# Side-chain substitutions in a minibinder against an Acereae S-protein homolog

The site on this target, an S-protein homolog from Acereae, is made mostly of loops in which aromatic and aliphatic side chains lie among charged ones. A binder has to cover the greasy groups without stranding the charges or the loops' polar backbone away from water. The candidate is a helical minibinder of 94 residues. All structures and binding outcomes here are computed, and none is measured.

Target sequence, possibly one domain of the protein: MNTENFVEARFYQNDATVKIYNDLGPDTTLMINCNSKNDDLGTHYLKYKQHLDWSFSLSIFGNTKYWCNMFWNNKRYENFYPFDMLRTNDGARGYRDYDLCDTCAWRITNDGGYRYHNKLNFEEWVKVYNW

Starting binder sequence: MKKLIKIIKELRNRKTGKKDEPITDEQKNILLVLILVLQKEAKKIKDKEKKKKLLEKLEEILDFVYKNEINQKEYKKILKKLEEIANEIEKALQ

The two are predicted to dock like this:
């Protein structure tokens, strides 16, 4: 396998973006810490309607994923995965929550984590996580 | 687009495991990245009918890859389909 060609493909086509919105209500601050294998994005405090976003290159040869720990009020949710290239899950009935996306948008709400689905046939927020 | 099509052709020509063996995680990652990039390029198509058809083809392949355990024979077939879709996208973008 010619590794030079794969490196070029990775850089040329590899940008993706995650956006995480605090939708917990006007008086609730979301504390969120996100990581990948190689990066610690640090701890962020998001006020209502604020968002955390970052862009990254996709790895052709390695599993690209990010995981986050979240805290608000007295609640704690660990191992939220806003992006996991190889994740297999069933998602909400009738919708796929494993869509590949160049911009993966999430709403963190009091009842769960919702991912934006934007396909040709329909647009909507799909609940992927319960807490 | 020309670089992406060249890469798909090279992947199709690479020696792989036995045809009934499951694909590796690396191979699955390759398919998913290719689908993502092709979806991004297809969204640029101005012809709404062609855009819809090509995105639907990519969605069908994504669904198949996600819901099934892919073997090496299927991997090669999927790469062939992705190359054909890539060529159609390139033509539609001209």
């Amino acid at each position: 396998m010619n590794t030079e060609n794969f490196v070029e493909a990775r850089f040329y086509q590899n940008d993706a973006t995650v956006k995480i919105y605090n939708d917990l209500g006007p008086d609730t601050t979301l504390m969120i810490n996100c990581n990948s294998k190689n990066d610690d994005l640090g701890t962020h405090y998001l006020k209502y309607k604020q968002h955390l976003d970052w862009s990254f290159s996709l790895s052709i040869f390695g599993n690209t994923k990010y995981w986050c720990n979240m805290f608000w009020n007295n609640k704690r949710y660990e191992n939220f995965y806003p992006f996991d290239m190889l994740r297999t899950n069933d998602g909400a009935r009738g919708y796929r929550d494993y869509d590949l996306c160049d911009t993966c948008a999430w709403r963190i709400t009091n009842d769960g984590g919702y991912r934006y689905h934007n396909k040709l046939n329909f647009e909507e927020w799909v609940k992927v996580y319960n807490w | 687009m020309k670089k992406l099509i060249k890469i798909i052709k090279e992947l199709r020509n690479r020696k792989t495991g036995k045809k009934d063996e499951p694909i590796t995680d690396e191979q699955k990652n390759i398919l998913l990245v290719l689908i993502l990039v092709l979806q991004k390029e297809a969204k640029k198509i101005k012809d709404k009918e062609k855009k819809k058809k090509l995105l639907e083809k990519l969605e069908e392949i994504l669904d198949f890859v996600y819901k099934n355990e892919i073997n090496q024979k299927e991997y090669k077939k999927i790469l062939k389909k992705l190359e054909e879709i890539a060529n159609e996208i390139e033509k539609a973008l001209q």

Each mutant is made from, and compared with, the working design, meaning the best so far. Initially that is the starting binder, for which no binding arrangement can be predicted with confidence.

## Q39M

The likely effect of Q39M is that binding gets neither stronger nor weaker. In the binder's helix 2, a polar amide gives way to a flexible, nonpolar thioether. Neither version settles reliably on the target, so there are no contacts to compare, and Gln39 stays.

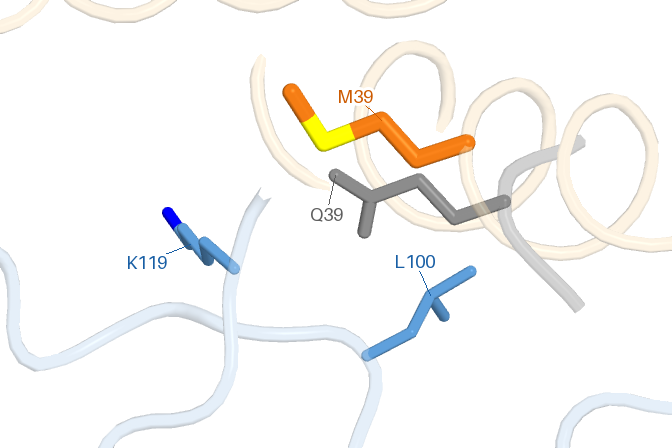
Q39M near target Leu100 and Lys119, with the old side chain gray, the new one orange and the target's residues blue. Here and below, any dashes link polar atoms that lie close in one sampled model; only those that persist from model to model count as bonds in the text.

## K52R

If K52R is introduced, the predicted verdict for binding is no real change. This helix 3 substitution keeps the positive charge while spreading it over a guanidinium group. The binder's placement remains uncertain, and Lys52 is retained.

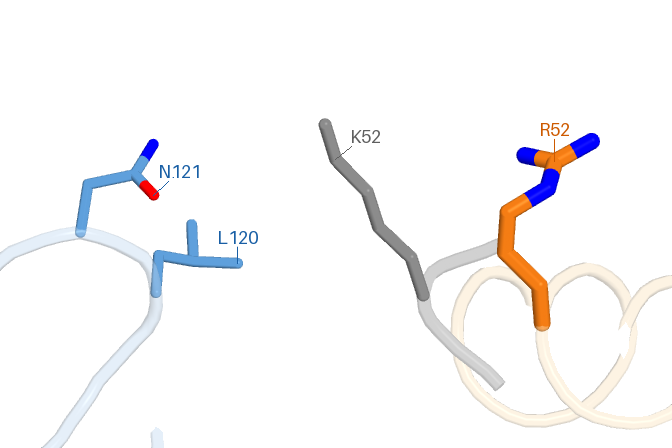
K52R with target Leu120 and Asn121.

## L82F

The L82F variant is predicted to leave this binder better able to bind the target. The model now places the binder on the site, yet Phe82, in helix 4, makes no consistent contact with the target. The larger ring may act indirectly, by changing how the helices pack together, but the contacts do not establish that. This mutant becomes the working design.

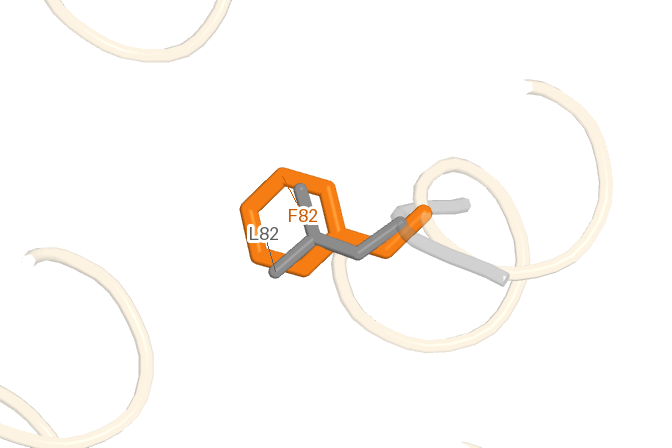
L82F, with no target residue close enough to be drawn.

## K43G

K43G has essentially no effect on predicted binding. Lys43, in helix 2, forms a salt bridge with target Asp102, which glycine cannot replace. Binder Ile7 also leaves target Phe11, and binder Glu59 loses its salt bridge with target Lys119, while binder Asp63 gains a hydrogen bond to target Tyr98. The ion pairs appear dispensable, perhaps because water competes well for charged groups. Lys43 stays.

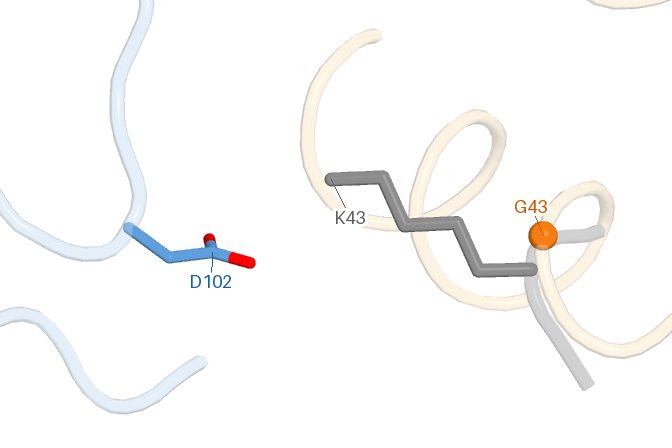
K43G with target Asp102.

## I30Y

For the I30Y variant, the computed verdict is a severely impaired binder. Ile30, in helix 2, rests against target Ile60 and Phe61. With tyrosine there, the binder no longer has a dependable position on the target. A long, rigid phenol is probably too much to fit against this loop, and the substitution is dropped.

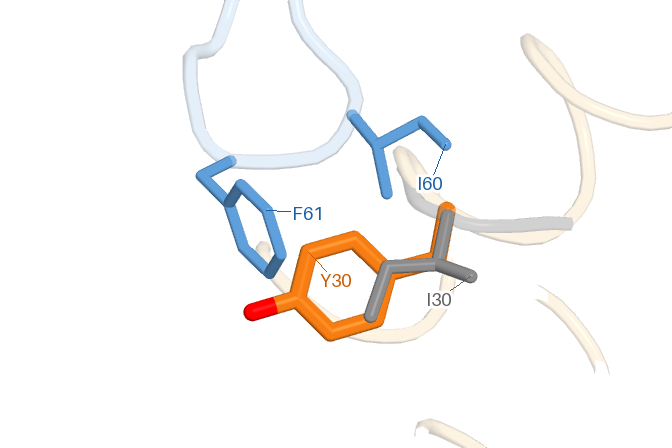
I30Y with target Ile60 and Phe61.

## E56Q

With E56Q, predicted binding stays put. Glu56, in helix 3, lies against target Leu120, whereas the neutral glutamine only grazes it. Binder Leu11 picks up target Phe61, and the salt bridge from binder Glu59 to target Lys119 disappears. The charge at position 56 seems to matter little, as might be expected beside a leucine. The working design is unchanged.

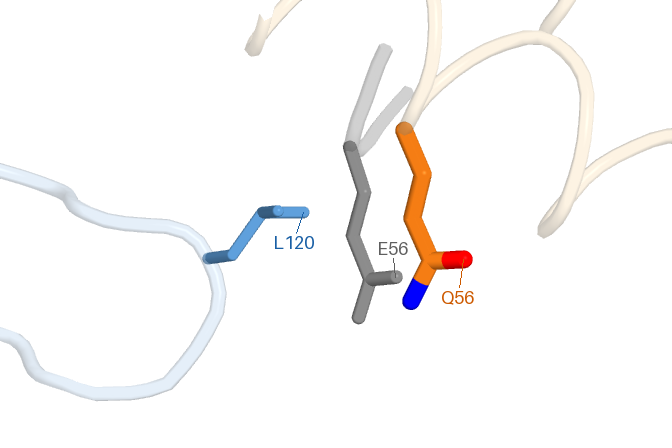
E56Q with target Leu120.

## L32E

The likely effect of L32E is that binding holds about level. Leu32, in helix 2, sits on a nonpolar patch formed by target Met85, Leu86 and Leu100. Glutamate instead pairs with target Arg93, and the binder shifts.

Binder Lys28 leaves target Leu86, and binder Asn29 trades its hydrogen bonds to the backbone of target Ser59 and Ile60 for packing on Leu86. Binder Ile7 and Arg14 reach target Ile60 and Phe61, respectively. The new arrangement apparently offsets what is lost without surpassing it, so Leu32 stays.

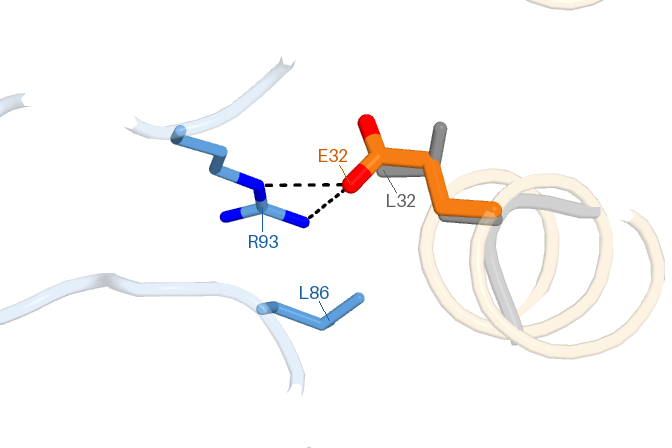
L32E with target Leu86 and Arg93, the old binder laid onto the new pose.

## K28R and I30A

Together, K28R and I30A are predicted to improve binding. Both lie in helix 2. Arg28 leans on target Leu86 just as lysine does. Ala30 gives up isoleucine's packing on target Ile60 and Phe61, and its backbone hydrogen-bonds to that of Ile60. Binder Leu11 and Val33 gain contacts with target Phe61 and Leu58, respectively.

A small residue at position 30 may let the helix approach the loop more closely, which would also fit the tyrosine result, although neither substitution is tested alone. Both are carried forward.

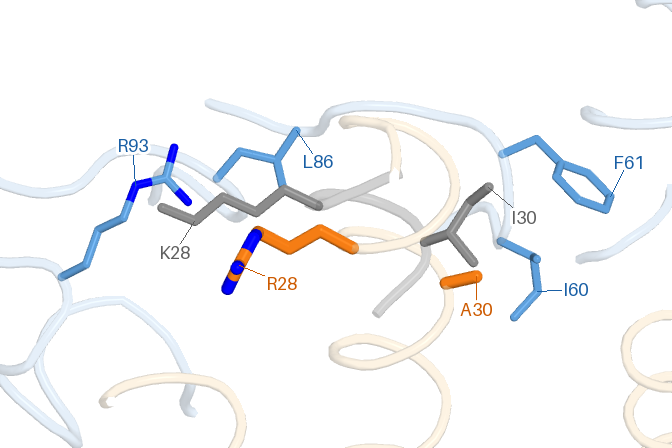
K28R and I30A with target Ile60, Phe61, Leu86 and Arg93.

## Q39R

The Q39R variant is expected to be better able to bind the target. Gln39 has no lasting partner, while arginine reaches from helix 2 to hydrogen-bond with the backbone of target Leu100. Its length and donor groups suit a loop carbonyl, and the acidic residues of that loop may welcome the charge. Although the backbone bond between binder Ala30 and target Ile60 is lost, Arg39 enters the working design.

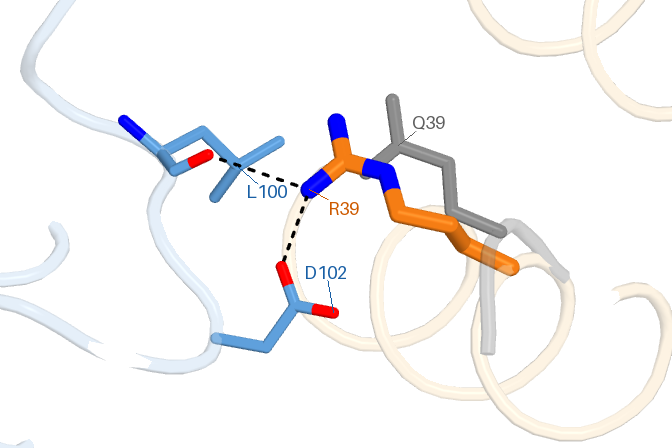
Q39R with target Leu100 and Asp102.

## I7A, E26Q and E56I

The combination of I7A, E26Q and E56I improves predicted binding. In helix 1, Ala7 still meets target Phe11 despite its smaller size. In helix 2, Gln26 brushes target Ile60 and Phe61 as glutamate does. In helix 3, Ile56 lightly touches target Leu120, where Glu56 by now has no stable contact. Binder Leu36 loses target Leu58.

These small changes do not explain the gain. Removing negative charge near nonpolar target residues could help, but E56Q alone was neutral earlier, and no single substitution can take the credit. All three are kept.

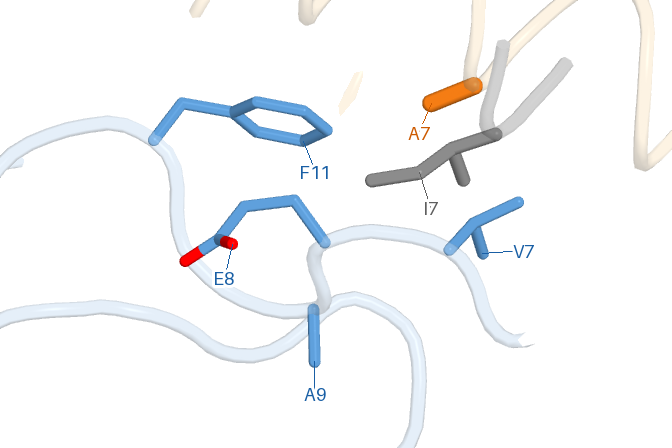
I7A with target Val7, Glu8, Ala9 and Phe11.

## R39L

For R39L, the modelled verdict is a greatly impaired binder. Leucine has no side-chain donor for the backbone of target Leu100 and finds no other regular partner. Binder Tyr66 also comes away from target Arg87 and Leu100. Binder Leu36 regains target Leu58 and binder Lys40 bonds to the backbone of target Asp15, evidently without making up the loss.

Since glutamine also falls short of arginine, position 39 seems to need a long, charged donor. Methionine says little on this point, having been tried in a binder with no settled placement. Arg39 stays.

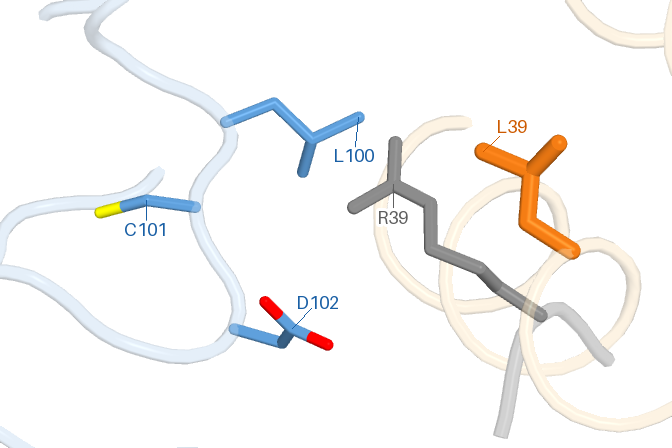
R39L with target Leu100, Cys101 and Asp102.

## E10S, L36G and Y66W

With E10S, L36G and Y66W, predicted binding goes down sharply. In helix 1, Ser10 loses glutamate's glancing contact with target Val7. In helix 2, Leu36 covers target Leu100 and Asp102, whereas glycine only skims Asn14 and Leu100. In helix 3, Tyr66 spans target Arg87, Tyr98, Asp99 and Leu100, and tryptophan keeps just Arg87.

Binder Val37 also leaves target Phe11, while binder Leu4 gains target Tyr12 and binder Lys40 bonds to target Asn14 and the Asp15 backbone. Thinner coverage of Leu100 is a plausible cause, though the substitutions cannot be separated. None is kept.

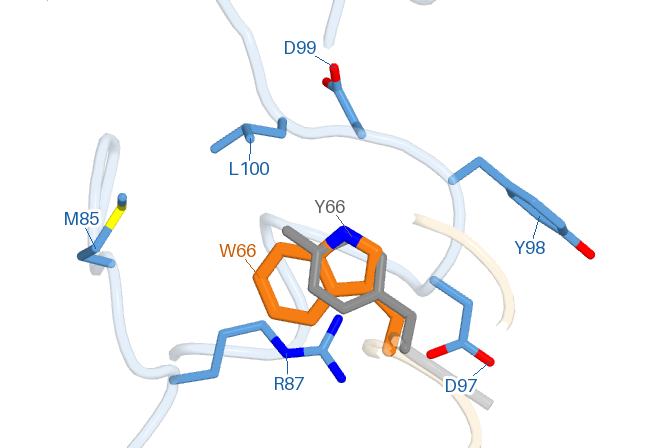
Y66W with target Met85, Arg87, Tyr98, Asp99 and Leu100.

## Q26A and I35Y

The likely effect of Q26A with I35Y is that binding gets much weaker. Locally, these helix 2 substitutions look harmless: Ala26 packs against target Phe61, which glutamine only brushes, and Tyr35 contacts target Leu100 as isoleucine does. Farther off, binder Val37 loses target Phe11 and binder Tyr66 loses target Arg87. The bulky tyrosine may disturb the seating of the helices, but the contacts leave the cause open. Both are dropped.

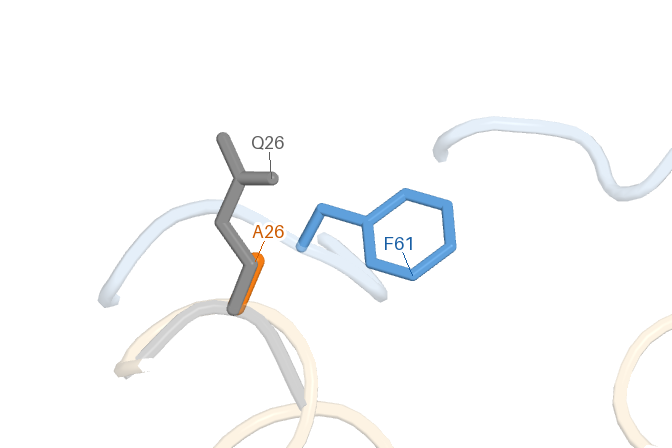
Q26A with target Phe61.

## L36N

If L36N is introduced, the predicted verdict is a major impairment. Leu36 lies against target Leu100 and Asp102, and with asparagine no trustworthy complex emerges. The amide is close to leucine in size but costly to bury without hydrogen-bond partners. This single substitution suggests that position 36 needs nonpolar bulk, in keeping with the mutant that carries glycine there. Leu36 stays.

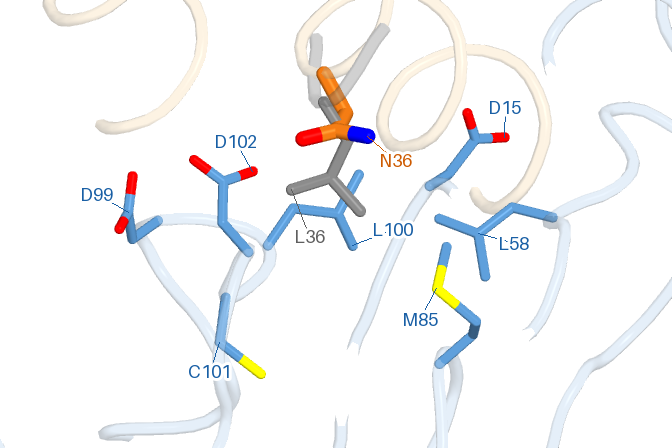
L36N with target Leu58, Met85, Leu100 and Asp102 among the surrounding residues.

## K3A, L4T and R28I

The variant with K3A, L4T and R28I is predicted to be less able to bind the target. In helix 1, Ala3 loses lysine's faint contact with target Phe11, and Thr4 merely grazes the ring that leucine packs against. Ile28, in helix 2, preserves the contact with target Leu86. The retreat from Phe11 is the more visible explanation, though a contribution from Ile28 cannot be excluded. The working design stands.

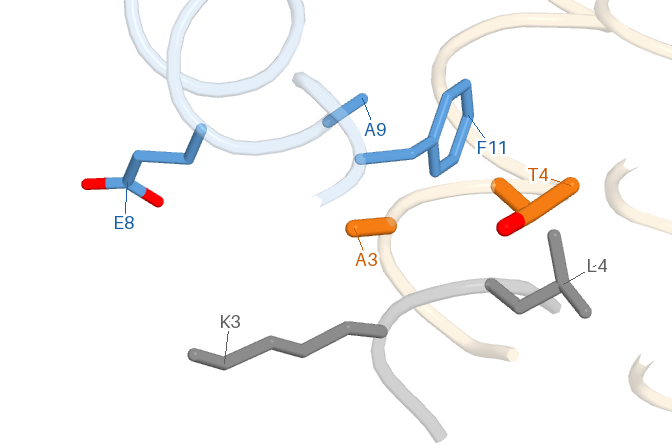
K3A and L4T with target Glu8, Ala9 and Phe11.

## R28L, V33F, V37G and Y66F

R28L, V33F, V37G and Y66F together improve predicted binding. In helix 2, Leu28 keeps the contact with target Leu86. Phe33 extends valine's packing on target Leu58 and Ile60 to Asn14 and Ser59, and adds a backbone hydrogen bond to Asn14. One turn along, Gly37 gives up valine's hold on target Phe11 and Tyr12, only brushing Tyr12 and Asn14. In helix 3, Phe66 retains target Arg87 and Tyr98 but not Asp99 or Leu100.

Binder Lys3 and Leu4 now pack on target Tyr12, and binder Leu11 on target Phe61. Glycine may make room for the ring at position 33, though the gain belongs to the whole set. All four are kept.

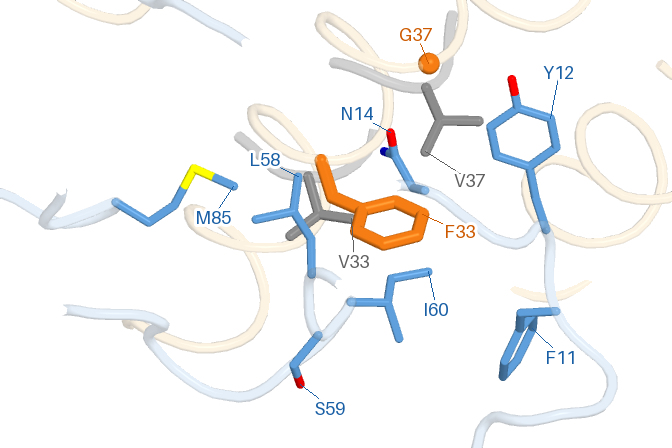
V33F and V37G with target Phe11, Tyr12, Asn14, Leu58, Ser59, Ile60 and Met85.

## What this target wants from a binder

That last mutant is the best design overall, with a confidently modelled interface and predicted binding far better than at the start. It carries I7A, E26Q, K28L, I30A, V33F, V37G, Q39R, E56I, Y66F and L82F.

Final binder sequence: MKKLIKAIKELRNRKTGKKDEPITDQQLNALLFLILGLRKEAKKIKDKEKKKKLLIKLEEILDFVFKNEINQKEYKKILKKFEEIANEIEKALQ

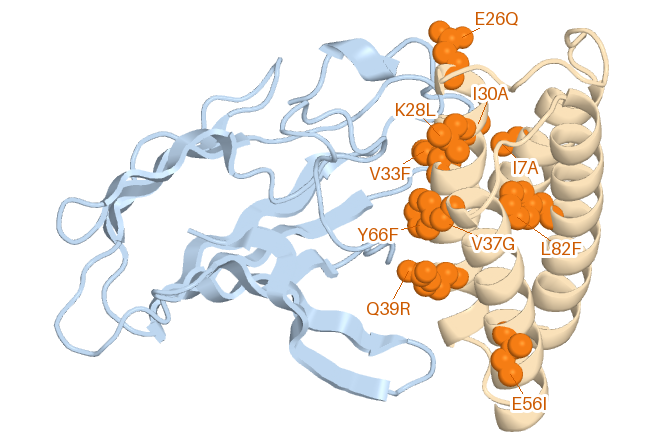
The final complex, with the target pale blue, the binder pale orange and the side chains that differ from the start as orange spheres.

The predictions favor an interface centered on binder helix 2. Nonpolar Leu32, Ile35 and Leu36 gather on target Leu100, with the two leucines also covering Met85, while Leu28 meets Leu86. At the target loop from Leu58 to Gly62, the favored combination is a small Ala30, an aromatic Phe33 with Gly37 nearby, and Asn29 hydrogen-bonding to the backbone. Arginine is preferred at position 39, where it reaches the backbone of target Leu100.

The flanking helices add packing. Binder Lys3 and Leu4 meet the target's Phe11 and Tyr12 pair, Leu11 meets Phe61, Ile56 meets Leu120, and Phe66 meets Arg87 and Tyr98. Binder Phe82 is favored without contacting the target.

The predictions argue most clearly against tyrosine at binder position 30, asparagine at 36 and leucine at 39. From grouped substitutions, they also caution against glycine at 36, tyrosine at 35, tryptophan at 66 and trimming positions 3 and 4. The salt bridges probed here have little predicted effect, so the models favor fitting the nonpolar patches and satisfying the loop backbone first.